# A minibinder for a DUF1491 family protein from Hyphomicrobiales

Target sequence: MRLTSDFWCSAFMRQIRAEGGFAYLTRRGSQEAGAIFILFRRNDGFIDLYAPAPQSAYQGDQNYDDRQFMSVLLSSKEDVVVDKLEKELRFDPDLWLVEVENYNSNTLPHFVHVLNLE

Starting binder: SLDEFDAEDEEEVQELIEALIRGNEAGAAALFRRLLRRNFPAVSEDQLREFFNRLARHRSRRRPGASDRELRRSLARRFYSGLDELIRSERRQ

Backbone model:
Amino acid sequence: MRLTSDFWCSAFMRQIRAEGGFAYLTRRGSQEAGAIFILFRRNDGFIDLYAPAPQSAYQGDQNYDDRQFMSVLLSSKEDVVVDKLEKELRFDPDLWLVEVENYNSNTLPHFVHVLNLE
Amino acid sequence: SLDEFDAEDEEEVQELIEALIRGNEAGAAALFRRLLRRNFPAVSEDQLREFFNRLARHRSRRRPGASDRELRRSLARRFYSGLDELIRSERRQ
Repeated sequence: MRLTSDFWCSAFMRQIRAEGGFAYLTRRGSQEAGAIFILFRRNDGFIDLYAPAPQSAYQGDQNYDDRQFMSVLLSSKEDVVVDKLEKELRFDPDLWLVEVENYNSNTLPHFVHVLNLE
Repeated sequence: SLDEFDAEDEEEVQELIEALIRGNEAGAAALFRRLLRRNFPAVSEDQLREFFNRLARHRSRRRPGASDRELRRSLARRFYSGLDELIRSERRQ
């Protein structure tokens, strides 16, 4: 992880907008290293929530500036997602939250990597 | 092509929107003006005032019971849509 969290979030939102989606920063966290959560709000009202993958899964010298994510909620209702985020915020008040709309979460930008831990 | 905000610009957008949500219109106006002047130096004071006034009016017409999350989303949409309109208007000149 070479990019600061603020720079990574900025680049992510620009890429989403370039592909026709809508993105906005709902919560700022720690500028350098705050954990980044990504919320994809689908047009049907259901939400996919992604959280950082464990740091131990990274190969430092071979990871170019990639952050790795894992899905923590899929096709979930708003109230379930809000409850999950409240719990995450209690444990980590430094987290970032980026919300995305009008974007196909099945096709993430090329610098967003999702680990299959299921 | 659209101007792209860097990380500092995105931080200021978030601060601007939070100031609007809290009803701190003076603080929001100051942030808005600084942000737009830095990124669009040719924009007139009248254009800045009109654009900001649209955001402030949207905040003041907030539905009773609407959550802060809903308001944040709608303000963000209006800000970036208004920015697109401003950019397109300048290119027609």

All structures and changes in binding described here were computed, and none was measured.

## Helix 4 and the target's strands

In trial 1, changing binder Arg77 to Lys left predicted affinity about the same. Both side chains lay against target Phe22 and formed a salt bridge with target Glu101, as suits a long, positively charged residue. The starting design remained the parent, the best design so far and the basis for the next trial.

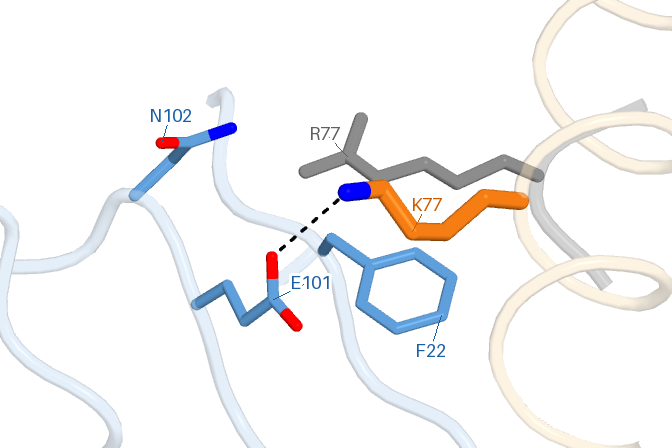
Arg77 to Lys near target Phe22, Glu101 and Asn102, with the old side chain gray, the new one orange and target residues blue. Each close-up shows one of several predicted models, with close polar atoms joined by dashes; the discussion ignores those that don't recur across predictions.

Trial 2 changed Ala76 to Phe, and predicted affinity fell. The alanine on helix 4 had rested against target Tyr24, whereas the variant could not be placed reliably on the target. A phenyl ring probably needed more room than this close contact allowed, and alanine stayed.

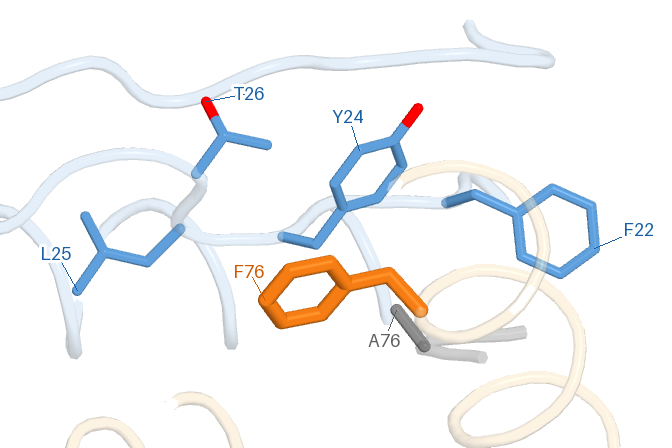
Ala76 to Phe, with target Phe22, Tyr24, Leu25 and Thr26.

## The N-terminal loop and the charged helix contacts

Trial 3 combined Glu4 to Asp with Arg77 to Lys, with no clear shift in predicted affinity. In the N-terminal loop, Glu4 had leaned on target Arg14, but the shorter Asp made no lasting contact. Binder Ala7 also lost touch with target Asp6. Lys77 kept the earlier contacts and packed against target Glu101 as well. The pair was not kept.

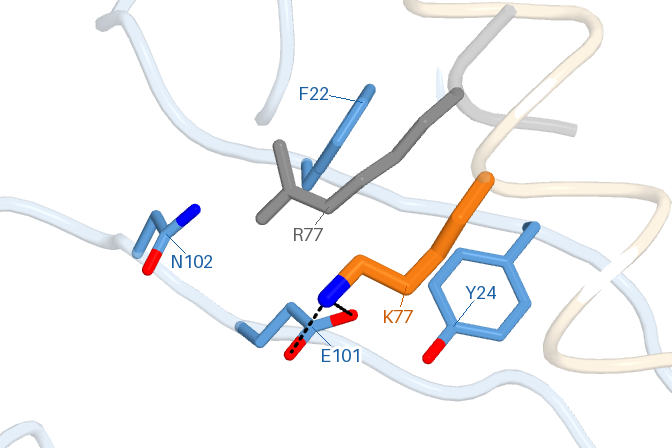
Arg77 to Lys, with target Phe22, Tyr24, Glu101 and Asn102.

Predicted affinity fell in trial 4, which changed Glu4 to Leu and Glu10 to Pro. Glu10, on helix 1, had touched target Ser10 and Met13 and paired with target Arg17. The variant had no dependable binding mode and was dropped. Proline removes the charge and can disrupt a helix, but Leu4 also removed an acid beside target Arg14, so either could have contributed.

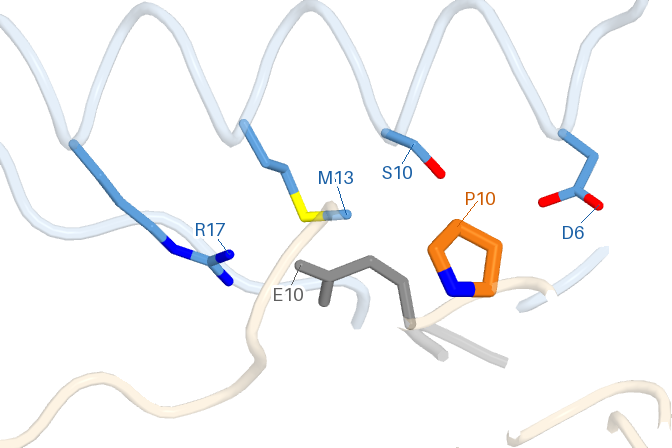
Glu10 to Pro, with target Asp6, Ser10, Met13 and Arg17.

Changing Arg77 to Ile in trial 5 lowered predicted affinity. The model no longer settled on a convincing complex, and the parent stood. Isoleucine cannot form the salt bridge with target Glu101 that both arginine and lysine made, suggesting that this position needed charge and reach.

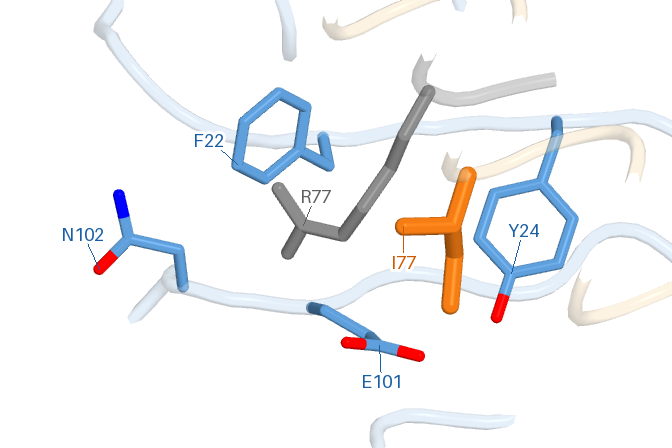
Arg77 to Ile, with target Phe22, Tyr24, Glu101 and Asn102.

In trial 6, Phe5 to Glu brought a fall in predicted affinity. This loop residue had hydrogen-bonded to target Arg14 through its backbone, and the variant's placement was uncertain. Glutamate has the same backbone groups, so that bond alone did not explain the result. Phenylalanine was retained.

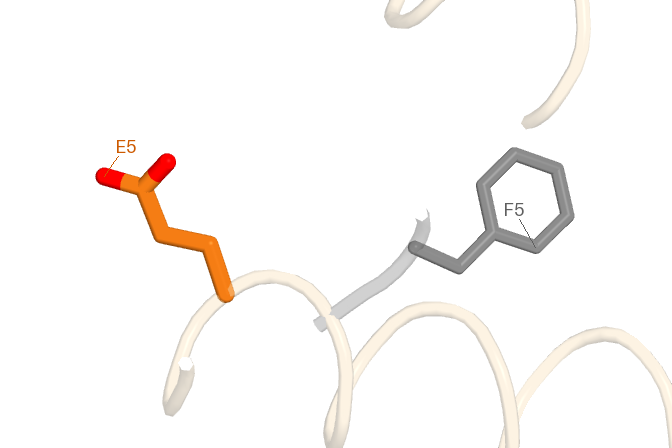
Phe5 to Glu, laid onto the parent's pose, with no target residue near enough to draw.

Trial 7 changed Glu4 to Asp on its own, and predicted affinity rose. Asp4 kept the negative charge but gave up the packing against target Arg14, with no steady contact in its place. The contacts explained neither the gain nor its absence alongside Lys77 in trial 3. This variant became the parent.

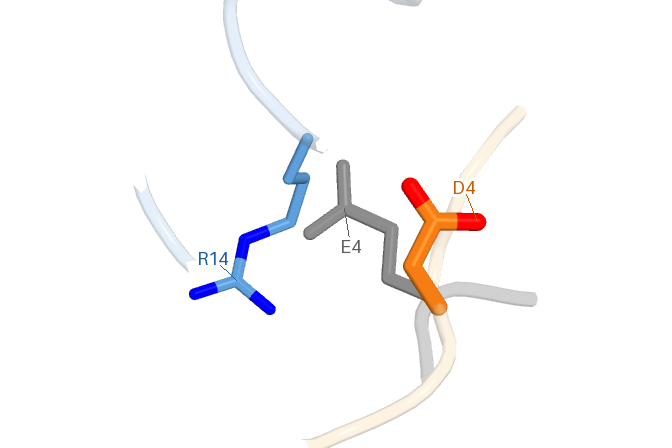
Glu4 to Asp, with target Arg14.

Trial 8 paired Phe5 to Leu with Arg73 to Ile, and predicted affinity dropped. Phe5 had only grazed target Ser10 and Arg14, and Leu5 held no steady contact. On helix 4, Arg73 had formed a salt bridge with target Glu101, despite lying against the like-charged target Arg41. Ile73 instead touched target Phe22, Tyr24, Thr26 and Glu99. Meanwhile, helix 1 lost its contacts with target Asp6 and Met13 and its salt bridge with target Arg28. The new packing apparently did not make up for these losses, and both changes were discarded.

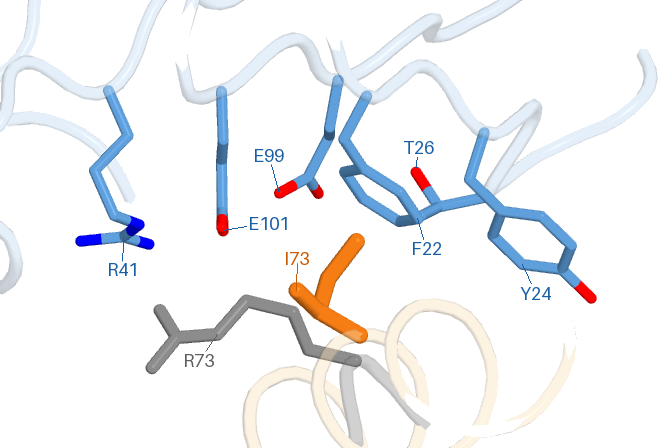
Arg73 to Ile, with target Phe22, Tyr24, Thr26, Arg41, Glu99 and Glu101.

## The surface around target Arg17 and Leu25

With Gln14 to Gly in trial 9, predicted affinity fell sharply. The glutamine on helix 1 had packed against target Leu25, and without it no reliable complex emerged. Glycine offers no side chain and also favors helices poorly, so both the contact and its support may have suffered. Glutamine stayed.

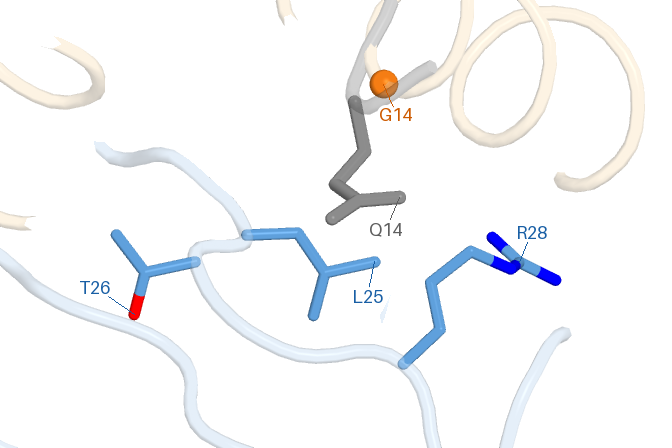
Gln14 to Gly, with target Leu25, Thr26 and Arg28.

Trial 10 changed Leu2 to His and saw predicted affinity fall. This loop leucine had only brushed target Arg14 and Arg17, yet the variant's position on the target was left in doubt. Such faint contacts offered little explanation, and the parent was unchanged.

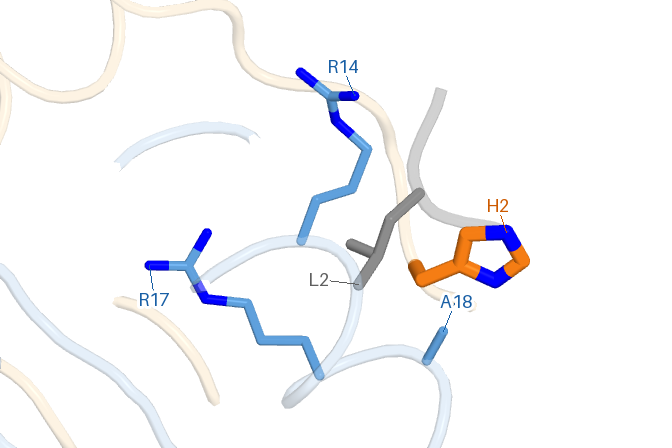
Leu2 to His, with target Arg14, Arg17 and Ala18.

Changing Tyr80 to Thr in trial 11 caused a large fall in predicted affinity. The tyrosine on helix 4 had both packed against target Arg17 and hydrogen-bonded to it. The variant found no convincing fit and was set aside. Threonine also carries a hydroxyl, but it probably lacked the reach and broad surface of the ring.

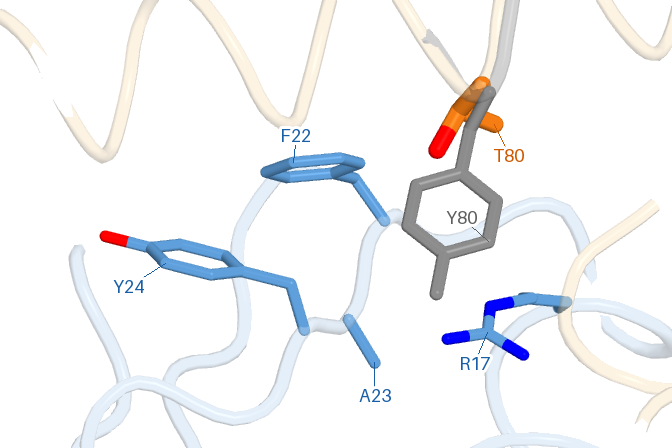
Tyr80 to Thr, laid onto the parent's pose, with target Arg17, Phe22, Ala23 and Tyr24.

## The target-facing sides of helices 1 and 4

Trial 12 changed Glu10 to Asp and Glu11 to Arg, raising predicted affinity. Asp10 preserved the salt bridge with target Arg17 but no longer touched target Met13. Position 11 switched partners: Glu had paired with target Arg28, whereas Arg paired with target Asp6 while sitting near the like-charged Arg28.

Elsewhere, binder Gln14 gained a hydrogen bond to target Arg28, and binder Arg69 and Arg73 gained packing and a salt bridge, respectively, with target Glu99. Binder Ala7 lost its packing on target Asp6, Arg73 its packing on target Arg41, and Tyr80 its hydrogen bond to target Arg17. The rearranged polar network may have been better overall, though neither change could be credited alone. Both entered the parent.

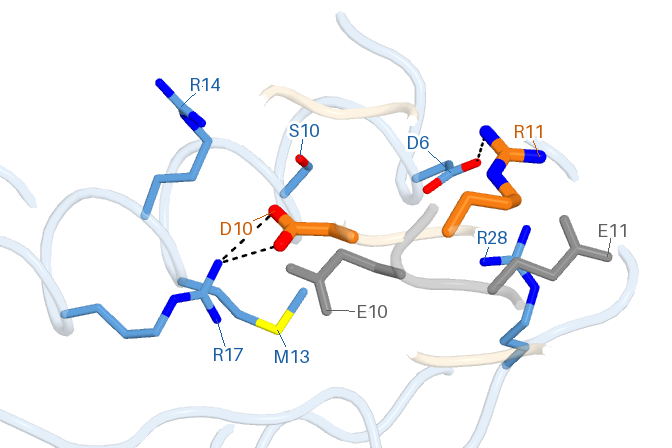
Glu10 to Asp and Glu11 to Arg, with target Asp6, Ser10, Met13, Arg14, Arg17 and Arg28.

Predicted affinity rose in trial 13, which combined Ala7 to Gln with Arg77 to Lys. Ala7, on helix 1, had scarcely reached target Ser10, while the longer glutamine packed against target Phe7. Lys77 retained its contact with target Phe22 and its salt bridge with Glu101, adding packing against the latter. Binder Arg11 also settled against target Arg28. Lys77 had been neutral in trial 1, which hinted at a role for Gln7, but the parent had since changed and Gln7 was never tried alone. Both were carried forward.

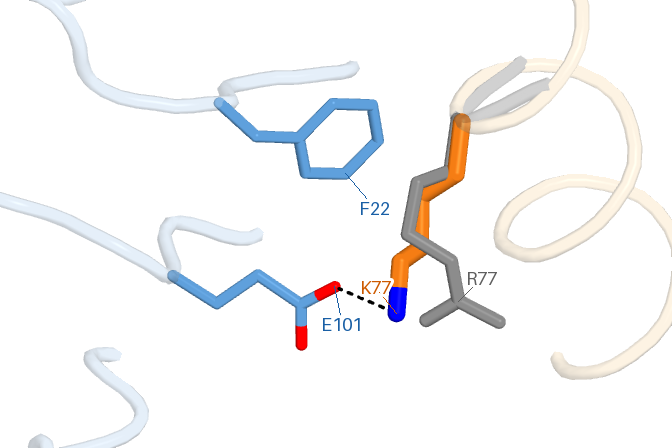
Arg77 to Lys, with target Phe22 and Glu101.

Trial 14 changed Val13 to Phe and Ala76 to His, and predicted affinity fell steeply. Val13, on helix 1, had lightly touched target Tyr24, and Ala76 had nestled against target Phe22 and Tyr24. No trustworthy pose emerged, and the pair was rejected. Adding two rings beside the same tyrosine probably crowded it, consistent with trial 2, although their separate effects were unknown.

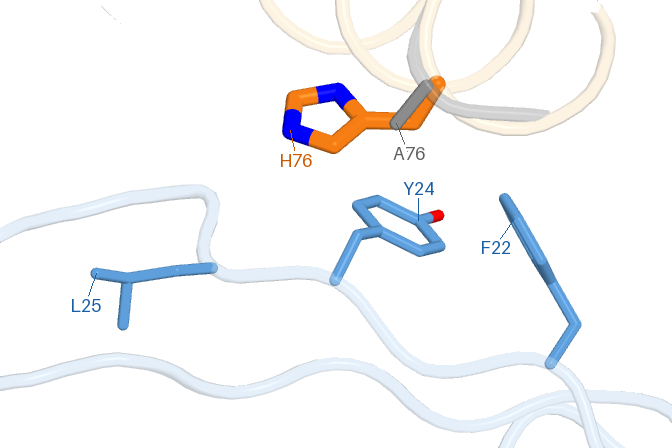
Ala76 to His, with target Phe22, Tyr24 and Leu25.

In trial 15, Arg11 to Ile together with Arg73 to Val lowered predicted affinity. Ile11 removed the like-charge pairing with target Arg28 and packed against it and target Trp96. Val73 touched target Tyr24 instead of Phe22 and gave up salt bridges with target Glu99 and Glu101. Binder Gln14 lost its contacts with target Tyr24 and Arg28, and Asp10 its salt bridge with target Arg14. New contacts, including a salt bridge from binder Glu15 to target Arg28, apparently did not compensate. As in trial 8, losing the charge at 73 was a plausible but unisolated cause. The parent stood.

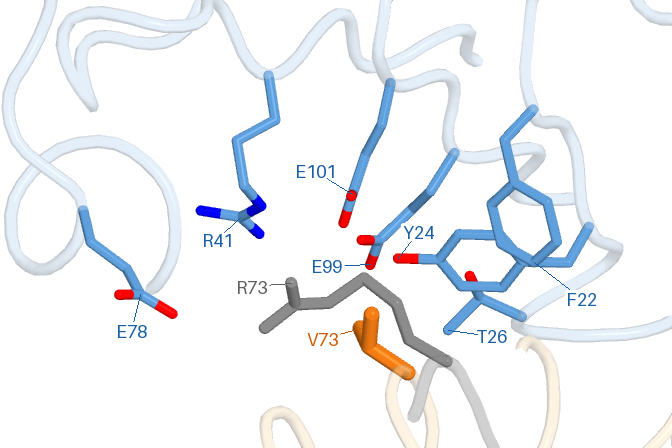
Arg73 to Val, with target Phe22, Tyr24, Thr26, Arg41, Glu78, Glu99 and Glu101.

Trial 16 changed Tyr80 to Phe, and predicted affinity rose. The ring still lay against target Arg17 and now also met target Phe22. Binder Gln7 gained contact with target Ser10, while Asp10 lost its salt bridge with target Arg14. The tyrosine's hydrogen bond had already gone in trial 12, so removing the hydroxyl probably cost little. Together with the threonine result, this pointed to the ring as the useful feature, and Phe80 was kept.

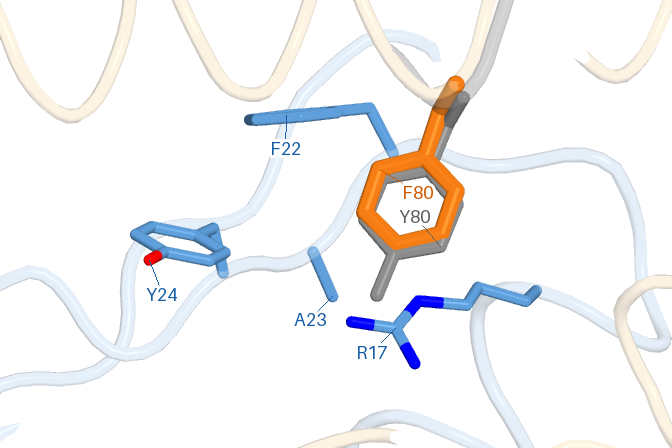
Tyr80 to Phe, with target Arg17, Phe22, Ala23 and Tyr24.

## What the target asks of a binder

The best design came from trial 16 and carried Asp4, Gln7, Asp10, Arg11, Lys77 and Phe80. Its interface was modelled with confidence, and its predicted affinity was far above that of the starting design.

Final binder: SLDDFDQEDDREVQELIEALIRGNEAGAAALFRRLLRRNFPAVSEDQLREFFNRLARHRSRRRPGASDRELRRSLAKRFFSGLDELIRSERRQ

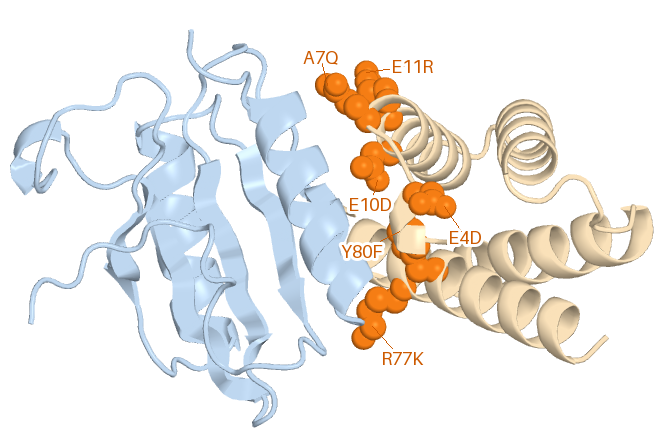
The final complex, with the target pale blue, the binder pale orange and side chains that differ from the start as orange spheres.

On binder helix 4, the predictions favor long, positive side chains facing the target's acids: Arg69 by Glu78 and Glu99, Arg73 by Glu99 and Glu101, and Lys or Arg77 by Glu101. They also favor a small residue at 76 against target Phe22 and Tyr24, and an aromatic ring at 80 against target Arg17 and Phe22.

On helix 1, they favor an acid at 10 for target Arg17 and glutamine at 14 for target Tyr24, Leu25 and Arg28. Binder Gln7, against target Phe7 and Ser10, and binder Arg11 each helped only as part of a tested pair. In the loop, Asp4, Leu2 and Phe5 were preferred for reasons the contacts left unclear.

The predictions argue against bulky rings at binder position 76, glycine at 14, a short side chain at 80 and a hydrophobic replacement at 77. On evidence from paired changes only, they also discourage proline at 10 and losing the positive charge at 73.